# Reading a nanobody interface on an mRNA interferase

The nanobody covers a surface of a Bacillota mRNA interferase built from several strands, the loops beside them and a short stretch of helix. All structures and binding effects described here are computed predictions, not measurements.

Target sequence: MKRGEVYLADLSPVQGSEQGGKRPVVIIQNNVGNRHSPTVIVAAITGKINKAKIPTHVEISKEAYKLDMDSVILLEQIRTVDKTRLQEKLTYLDEDKMREVNEALKVSLELEPKKKRKKNKTNRK

Starting nanobody: QVQLQESGGGLVQAGGSLRLTCALSERADSFDLLGWFRQPPGKEREFVASLTVSSGVTHYTDSVKGRFTISRDNAENTLYLQMNSLKTEDTAVYYCAALTFGLRASEEYKEYWGQGTQVTVSS

Structure prediction before any mutation:
């Protein structure tokens, strides 16, 4: 399991307003954690039908990623799950798409103030 | 059938305030995300603010941060946008939206939109 891979996940059972059922998820946890932890952090993926442009959402096309339908990654719908909930690997996201995911995560989690230094500093980590 | 109805738009002088209201035909807790979008004259519809129903967390486009506040009232099935310190560039048709993401059993991804309310900010 690596960051940017998309799995079918079984999120049952559901309690209250929790996410549930079988659905695609993308791994957003770092790869050290992915190797050593019994859990992973994922973002939910759902089918997209229309045109809302929400800054915590990242669009993924069915053609580019061989999915059943055009979909959206919901970076405000993140969850820690046990690795045993992840079933089959469906696809993976390339570097360009993962950059979009990273920006949406920053918005969702308020991680970098807008006035922060240029992108070159973040690339040196 | 889910219906959304905006109200509270109008003509206001720059520096003024307006409060937009969106009446939902269903409880706000039936949705995953509630939001406000706007379409300025001659431009595409753009994101303004959102409220994630499960967490209560809000997000704003940069140009409205500190001036606009999204909120809801579950007892009234209502979404609000409080707009303070209005500028002429805030002139647009404002739309409320409610989204389901198909995350619960028997739900699908759906977007529900209001008809829009005009906000005009004069200098």
């Amino acid at each position: 399991m690596k960051r940017g891979e998309v799995y079918l996940a079984d999120l049952s059972p559901v309690q209250g307003s929790e996410q549930g059922g079988k659905r695609p998820v993308v791994i957003i946890q770092n790869n050290v954690g992915n190797r050593h932890s019994p859990t992973v952090i994922v973002a939910a993926i759902t089918g997209k039908i229309n045109k809302a442009k929400i800054p915590t959402h990242v669009e993924i096309s069915k053609e580019a990623y061989k999915l059943d339908m055009d979909s959206v990654i919901l970076l405000e719908q993140i969850r820690t799950v046990d690795k045993t909930r992840l079933q089959e690997k469906l696809t993976y996201l390339d570097e360009d798409k993962m950059r979009e995911v990273n920006e949406a995560l920053k918005v969702s989690l308020e991680l970098e103030p807008k006035k922060k230094r240029k992108k070159n500093k973040t690339n040196r980590k | 059938q889910v219906q959304l109805q905006e109200s509270g738009g109008g003509l206001v002088q720059a520096g003024g305030s307006l409060r937009l209201t969106c009446a939902l035909s269903e409880r706000a807790d039936s949705f995953d995300l509630l939001g406000w979008f706007r379409q300025p004259p001659g431009k595409e519809r753009e994101f303004v603010a959102s409220l994630t129903v499960s967490s209560g967390v809000t997000h704003y486009t940069d140009s409205v941060k500190g001036r606009f506040t999204i909120s809801r009232d579950n007892a009234e099935n209502t979404l609000y946008l409080q707009m303070n310190s209005l500028k002429t560039e805030d002139t647009a048709v404002y739309y409320c939206a409610a989204l389901t993401f198909g995350l619960r059993a028997s739900e699908e991804y759906k977007e529900y939109w209001g008809q829009g309310t005009q906000v005009t900010v004069s200098s």

Numbering is sequential along each chain and follows no antibody scheme. The binder's CDR3 loop lies across target strand residues Ala44, Thr46, His57 and Leu74, while its framework meets the target loop around Ala52 and Ile54. Every change is made in the binder, on the running best, which is initially the starting design.

## CDR3 and the target's strands

What happens when p.Asp32Glu in CDR1 joins p.Phe101Ile, p.Leu103Arg and p.Tyr109Leu in CDR3?

Prediction: The variant ranks lower. Binder Phe101 originally rests against target His57, Leu74 and Gln77, whereas Ile101 keeps only Leu74. Binder Leu103 sits against target Ala44, Leu74 and Gln77, but Arg103 merely grazes a nearby loop. Leu109 retains only target Thr46, and Glu32 settles against Gln77. The binder shifts, and no single change can be blamed.

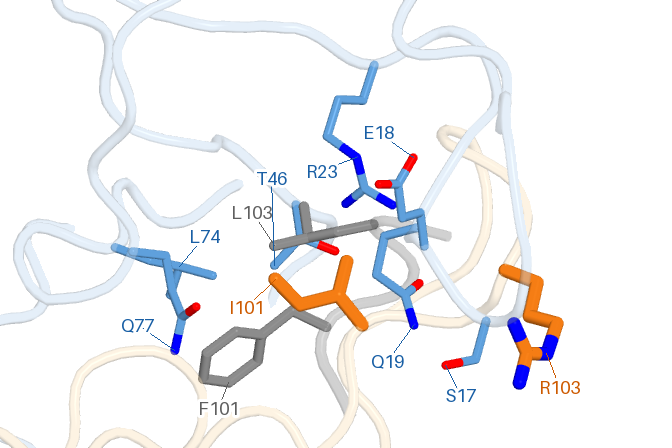
The changes p.Leu103Arg and p.Phe101Ile near target Gln19, Leu74 and Gln77, with the old binder overlaid on the new pose, old side chains gray, new ones orange and target residues blue. These views use one predicted model apiece and draw its polar contacts as dashes; the text follows the consensus of the predictions, so the two can differ.

How does p.Leu103Ile fare alone?

Prediction: The modelled interface deteriorates. Ile103 keeps target Gln77 but loses Ala44, Leu74 and a backbone hydrogen bond to Arg23. Isoleucine branches closer to the backbone than leucine, which may fit less well in this version of the loop.

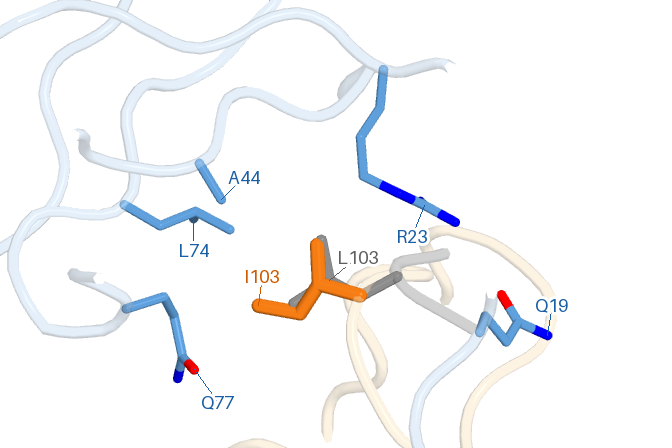
The change p.Leu103Ile beside target Arg23, Ala44, Leu74 and Gln77.

What follows from p.His59Ser in CDR2 together with p.Phe101Leu, p.Leu103Asn and p.Arg104Asn?

Prediction: This combination ranks worse. Ser59 loses histidine's hydrogen bonds to the target backbone at Val107 and Ser108. Leu101 reaches only target Leu74, Asn103 finds no lasting partner, and position 104 stays peripheral as the binder moves. Reduced nonpolar packing is a plausible cause, though the changes are not separated.

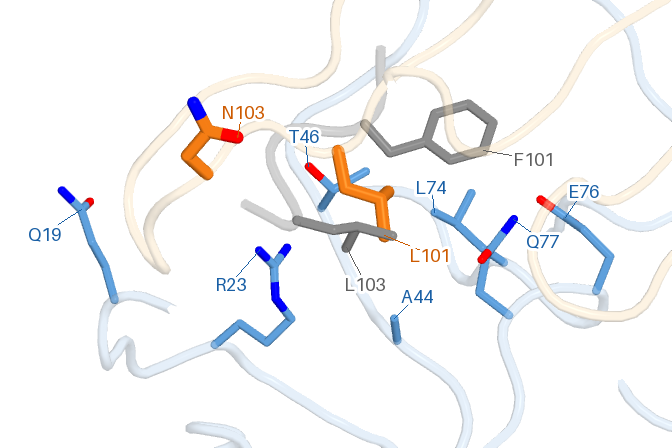
The changes p.Phe101Leu and p.Leu103Asn near target Ala44, Leu74 and Gln77.

What does adding a hydroxyl through p.Phe101Tyr do?

Prediction: The ranking is essentially unchanged, so the change is not kept. Tyr101 preserves the ring's contacts and the backbone hydrogen bond to target Thr46, and adds hydrogen bonds to His57 and Glu76. These may only repay the cost of taking the hydroxyl out of water.

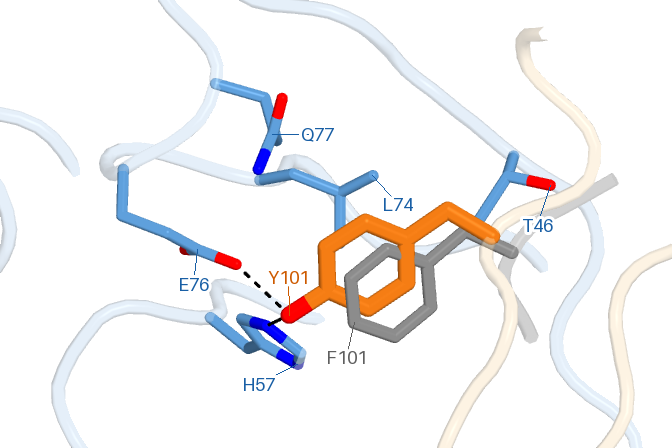
The change p.Phe101Tyr among target Thr46, His57, Leu74 and Glu76.

And a larger ring, with p.Phe101Trp?

Prediction: The variant ranks far lower. It has no reliable placement on the target, so its contacts cannot be read. Tryptophan may be too bulky for the space between target His57, Leu74 and Gln77.

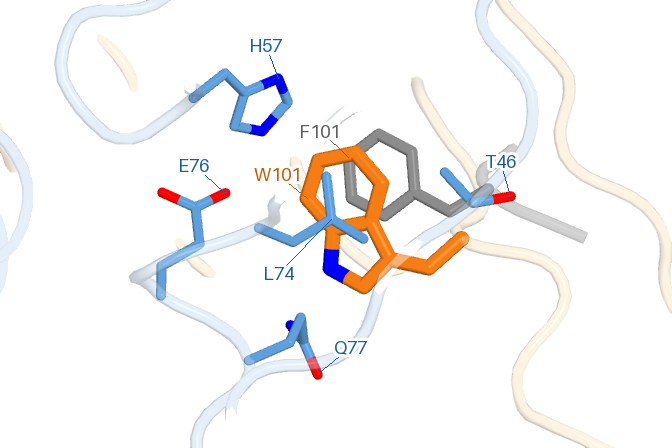
The change p.Phe101Trp with target His57, Leu74 and Gln77.

What about a small side chain, with p.Phe101Ala?

Prediction: This ranks far worse, again without a dependable binding position. A methyl group presumably cannot span the surface that phenylalanine covers. Together, these variants suggest a site sized for one six-membered ring.

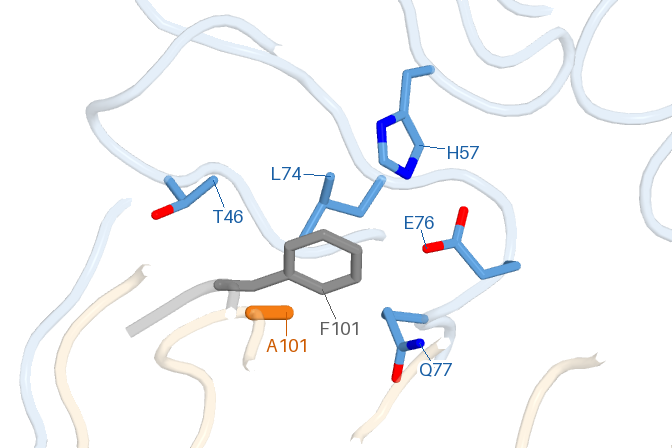
The change p.Phe101Ala with target His57, Leu74 and Gln77.

How does the design respond to p.Ser54Tyr in CDR2 plus p.Phe101Arg, p.Leu103Tyr and p.Tyr109Ser?

Prediction: The modelled interface deteriorates sharply, and the binder's position becomes uncertain. Ser54 only brushes target Gln77 in the running best, but the other three residues all supply packing. Losing the ring at 101 is a reasonable suspect among several.

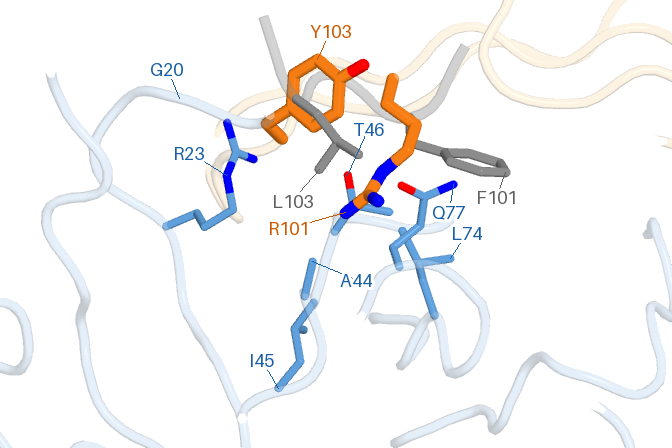
The changes p.Leu103Tyr and p.Phe101Arg, overlaid on the earlier design's pose, near target Arg23, Ala44 and Leu74.

What is the effect of a positive charge, through p.Leu103Lys?

Prediction: The design ranks lower. Lys103 leaves target Ala44, Leu74 and Gln77 and only skims Gln15. The binder shifts, and its Tyr109 loses target Thr46 and Gly47. A charged tip probably suits this partly nonpolar patch poorly.

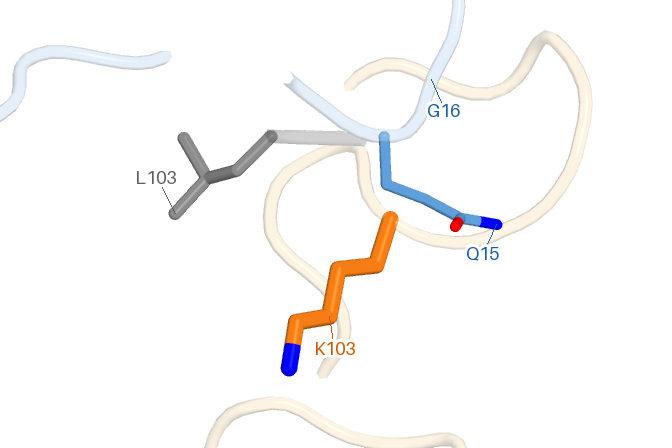
The change p.Leu103Lys near target Gln15 and Gly16, with the old binder overlaid on the new pose.

What does p.Leu99Pro do near the start of CDR3?

Prediction: It ranks far worse, with no trustworthy placement. Leu99 makes only glancing contact with target Ala52 and Ile54, so lost contacts explain little. Proline restricts the backbone and lacks an amide hydrogen, which may distort the loop.

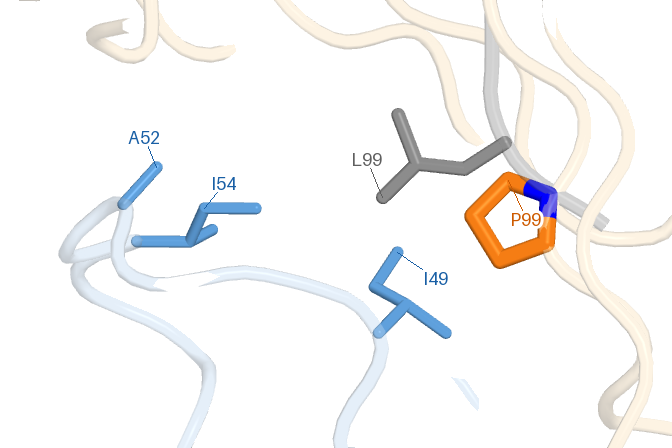
The change p.Leu99Pro beside target Ile49, Ala52 and Ile54.

How does the aromatic replacement p.Leu103Phe compare?

Prediction: It ranks about level and is not adopted. Phe103 covers target Ala44, Leu74 and Gln77 as leucine does, although the hydrogen bond to Arg23 disappears. Covering this patch may matter more than keeping that bond.

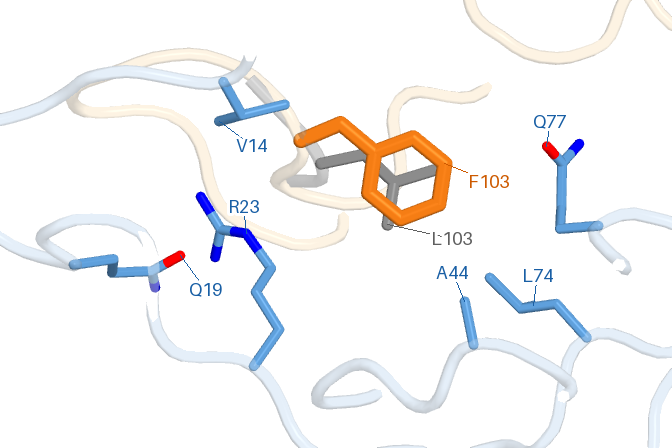
The change p.Leu103Phe near target Arg23, Ala44, Leu74 and Gln77.

## The target's helix and the loop around Ile49

What comes of combining p.Ser54Asp, p.Leu103Ile, p.Tyr109Asn and p.Glu111Phe?

Prediction: The variant ranks much lower and cannot be placed with confidence. In the running best, binder Tyr109 lies along target Thr46 to Ile49, and Glu111 hydrogen-bonds to the backbone of target Ala52. Replacing both may unsettle this end of CDR3, but the other changes could contribute.

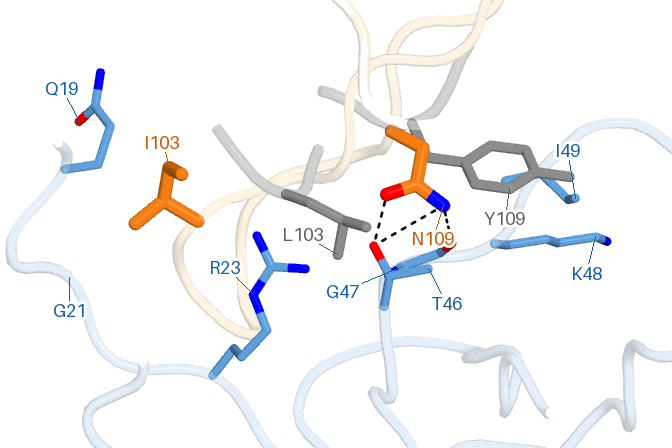
The changes p.Tyr109Asn and p.Leu103Ile with target Arg23, Thr46 and Ile49.

What happens in CDR2 with p.His59Val?

Prediction: The modelled interface improves, and this becomes the running best. His59 contacts target Thr56, Val107 and Ser108, hydrogen-bonding to the backbone of the latter two, while Val59 simply rests against Val107. The contacts alone do not explain the gain. A compact nonpolar group may be cheaper to bury here than a polar one.

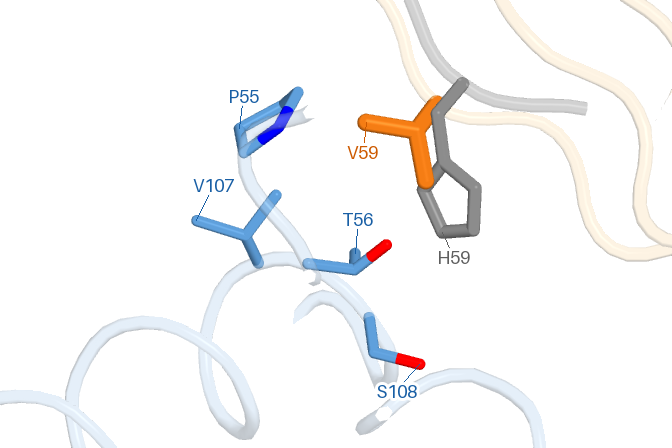
The change p.His59Val beside target Thr56, Val107 and Ser108.

With Val59 in place, how does p.Glu111Trp in CDR3 fare?

Prediction: It ranks worse. In the running best, Glu111 hydrogen-bonds to the target backbone at Lys51 and Ala52. Trp111 trades these bonds for packing against Ala52 and Ile54 and a bond from its own backbone to Asn50, while binder Leu33 loses target Ile54. This target loop seems better served by a carboxylate that can accept hydrogen bonds.

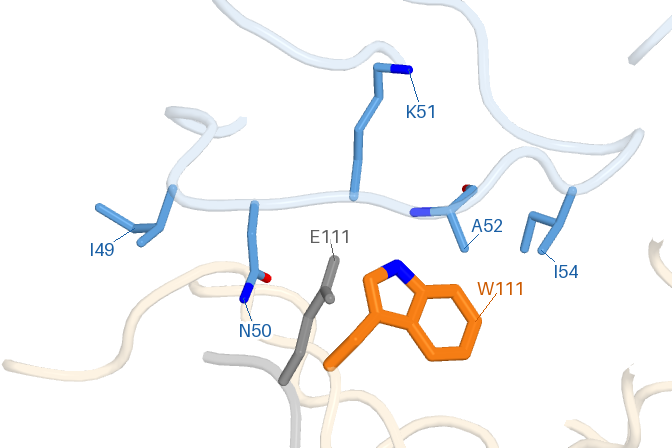
The change p.Glu111Trp near target Asn50, Lys51, Ala52 and Ile54.

What about p.Tyr109Lys, two positions away?

Prediction: The variant ranks higher and is carried forward. Tyr109 touches target Thr46 and Ile49 in the preceding design. Lys109 lies along Thr46 and Gly47 and hydrogen-bonds to the backbone of target Lys48, while binder Leu99, Phe101 and Glu111 gain contact with Ile49. The slimmer, flexible chain may supply a hydrogen-bond donor while letting its neighbours close in.

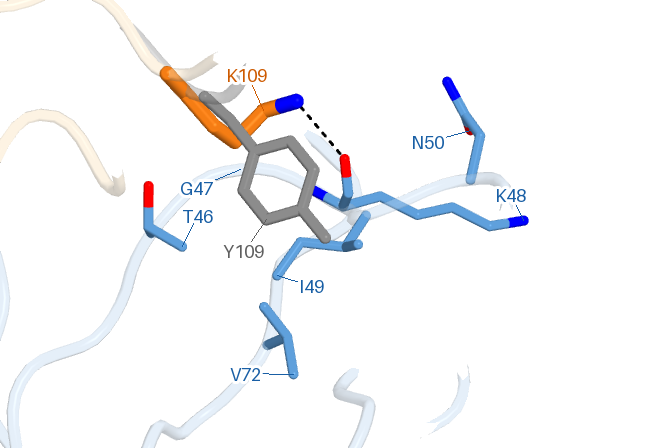
The change p.Tyr109Lys alongside target Thr46, Gly47, Lys48 and Ile49.

## The surface around target Gln77

On the design carrying Val59 and Lys109, what do p.Ser54Thr, p.Phe101Tyr, p.Leu103Ile and p.Ser106Gly do together?

Prediction: The combination ranks better, and all four changes are kept. Tyr101 adds hydrogen bonds to target His57 and Glu76. Ile103 keeps Ala44 and Gln77, gains Gln19 and Leu74, and exchanges the backbone bond to Arg23 for one with Gly20. Position 54 still only grazes the target, and 106 has no stable contact.

On the starting design, Tyr101 alone is neutral and Ile103 alone ranks lower, so context appears to matter. Glycine might let CDR3 settle differently, but no variant isolates that effect.

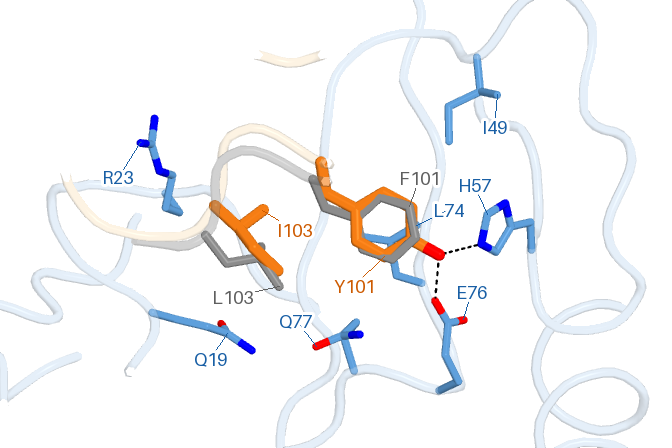
The changes p.Phe101Tyr and p.Leu103Ile among target Gln19, His57, Leu74 and Glu76.

## What this target wants from a binder

The best design overall carries p.Ser54Thr, p.His59Val, p.Phe101Tyr, p.Leu103Ile, p.Ser106Gly and p.Tyr109Lys. It ranks far higher than the start, and its interface is predicted with confidence.

Its sequence: QVQLQESGGGLVQAGGSLRLTCALSERADSFDLLGWFRQPPGKEREFVASLTVTSGVTVYTDSVKGRFTISRDNAENTLYLQMNSLKTEDTAVYYCAALTYGIRAGEEKKEYWGQGTQVTVSS

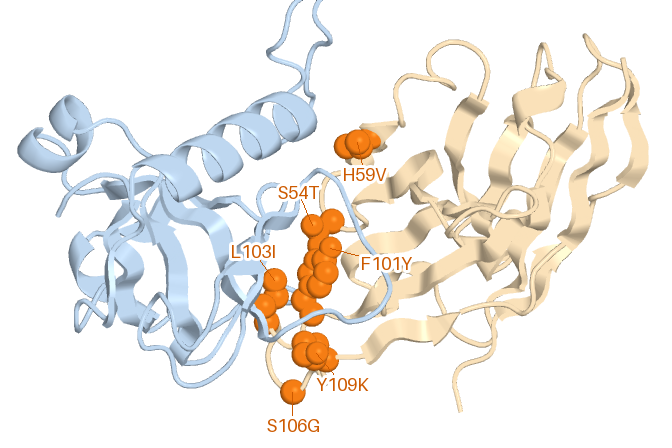
The whole final complex, with the target pale blue, the binder pale orange and side chains that differ from the start as orange spheres.

The predictions favor phenylalanine or tyrosine at binder position 101, against target His57, Leu74 and Gln77. At 103 they favor a nonpolar side chain covering target Ala44 and Gln77: leucine, phenylalanine or, in the final context, isoleucine. Valine at 59 suits the helix, while lysine at 109 and glutamate at 111 hydrogen-bond to the target's loop backbone. Binder Leu33, Phe37, Phe47 and Trp113, never varied, provide nonpolar packing around target Ala52 and Ile54.

The predictions argue against tryptophan or alanine at 101, lysine at 103, proline at 99 and tryptophan at 111. They favor side chains matched to each patch in size and polarity, and extra hydrogen bonds alone do not guarantee a higher rank.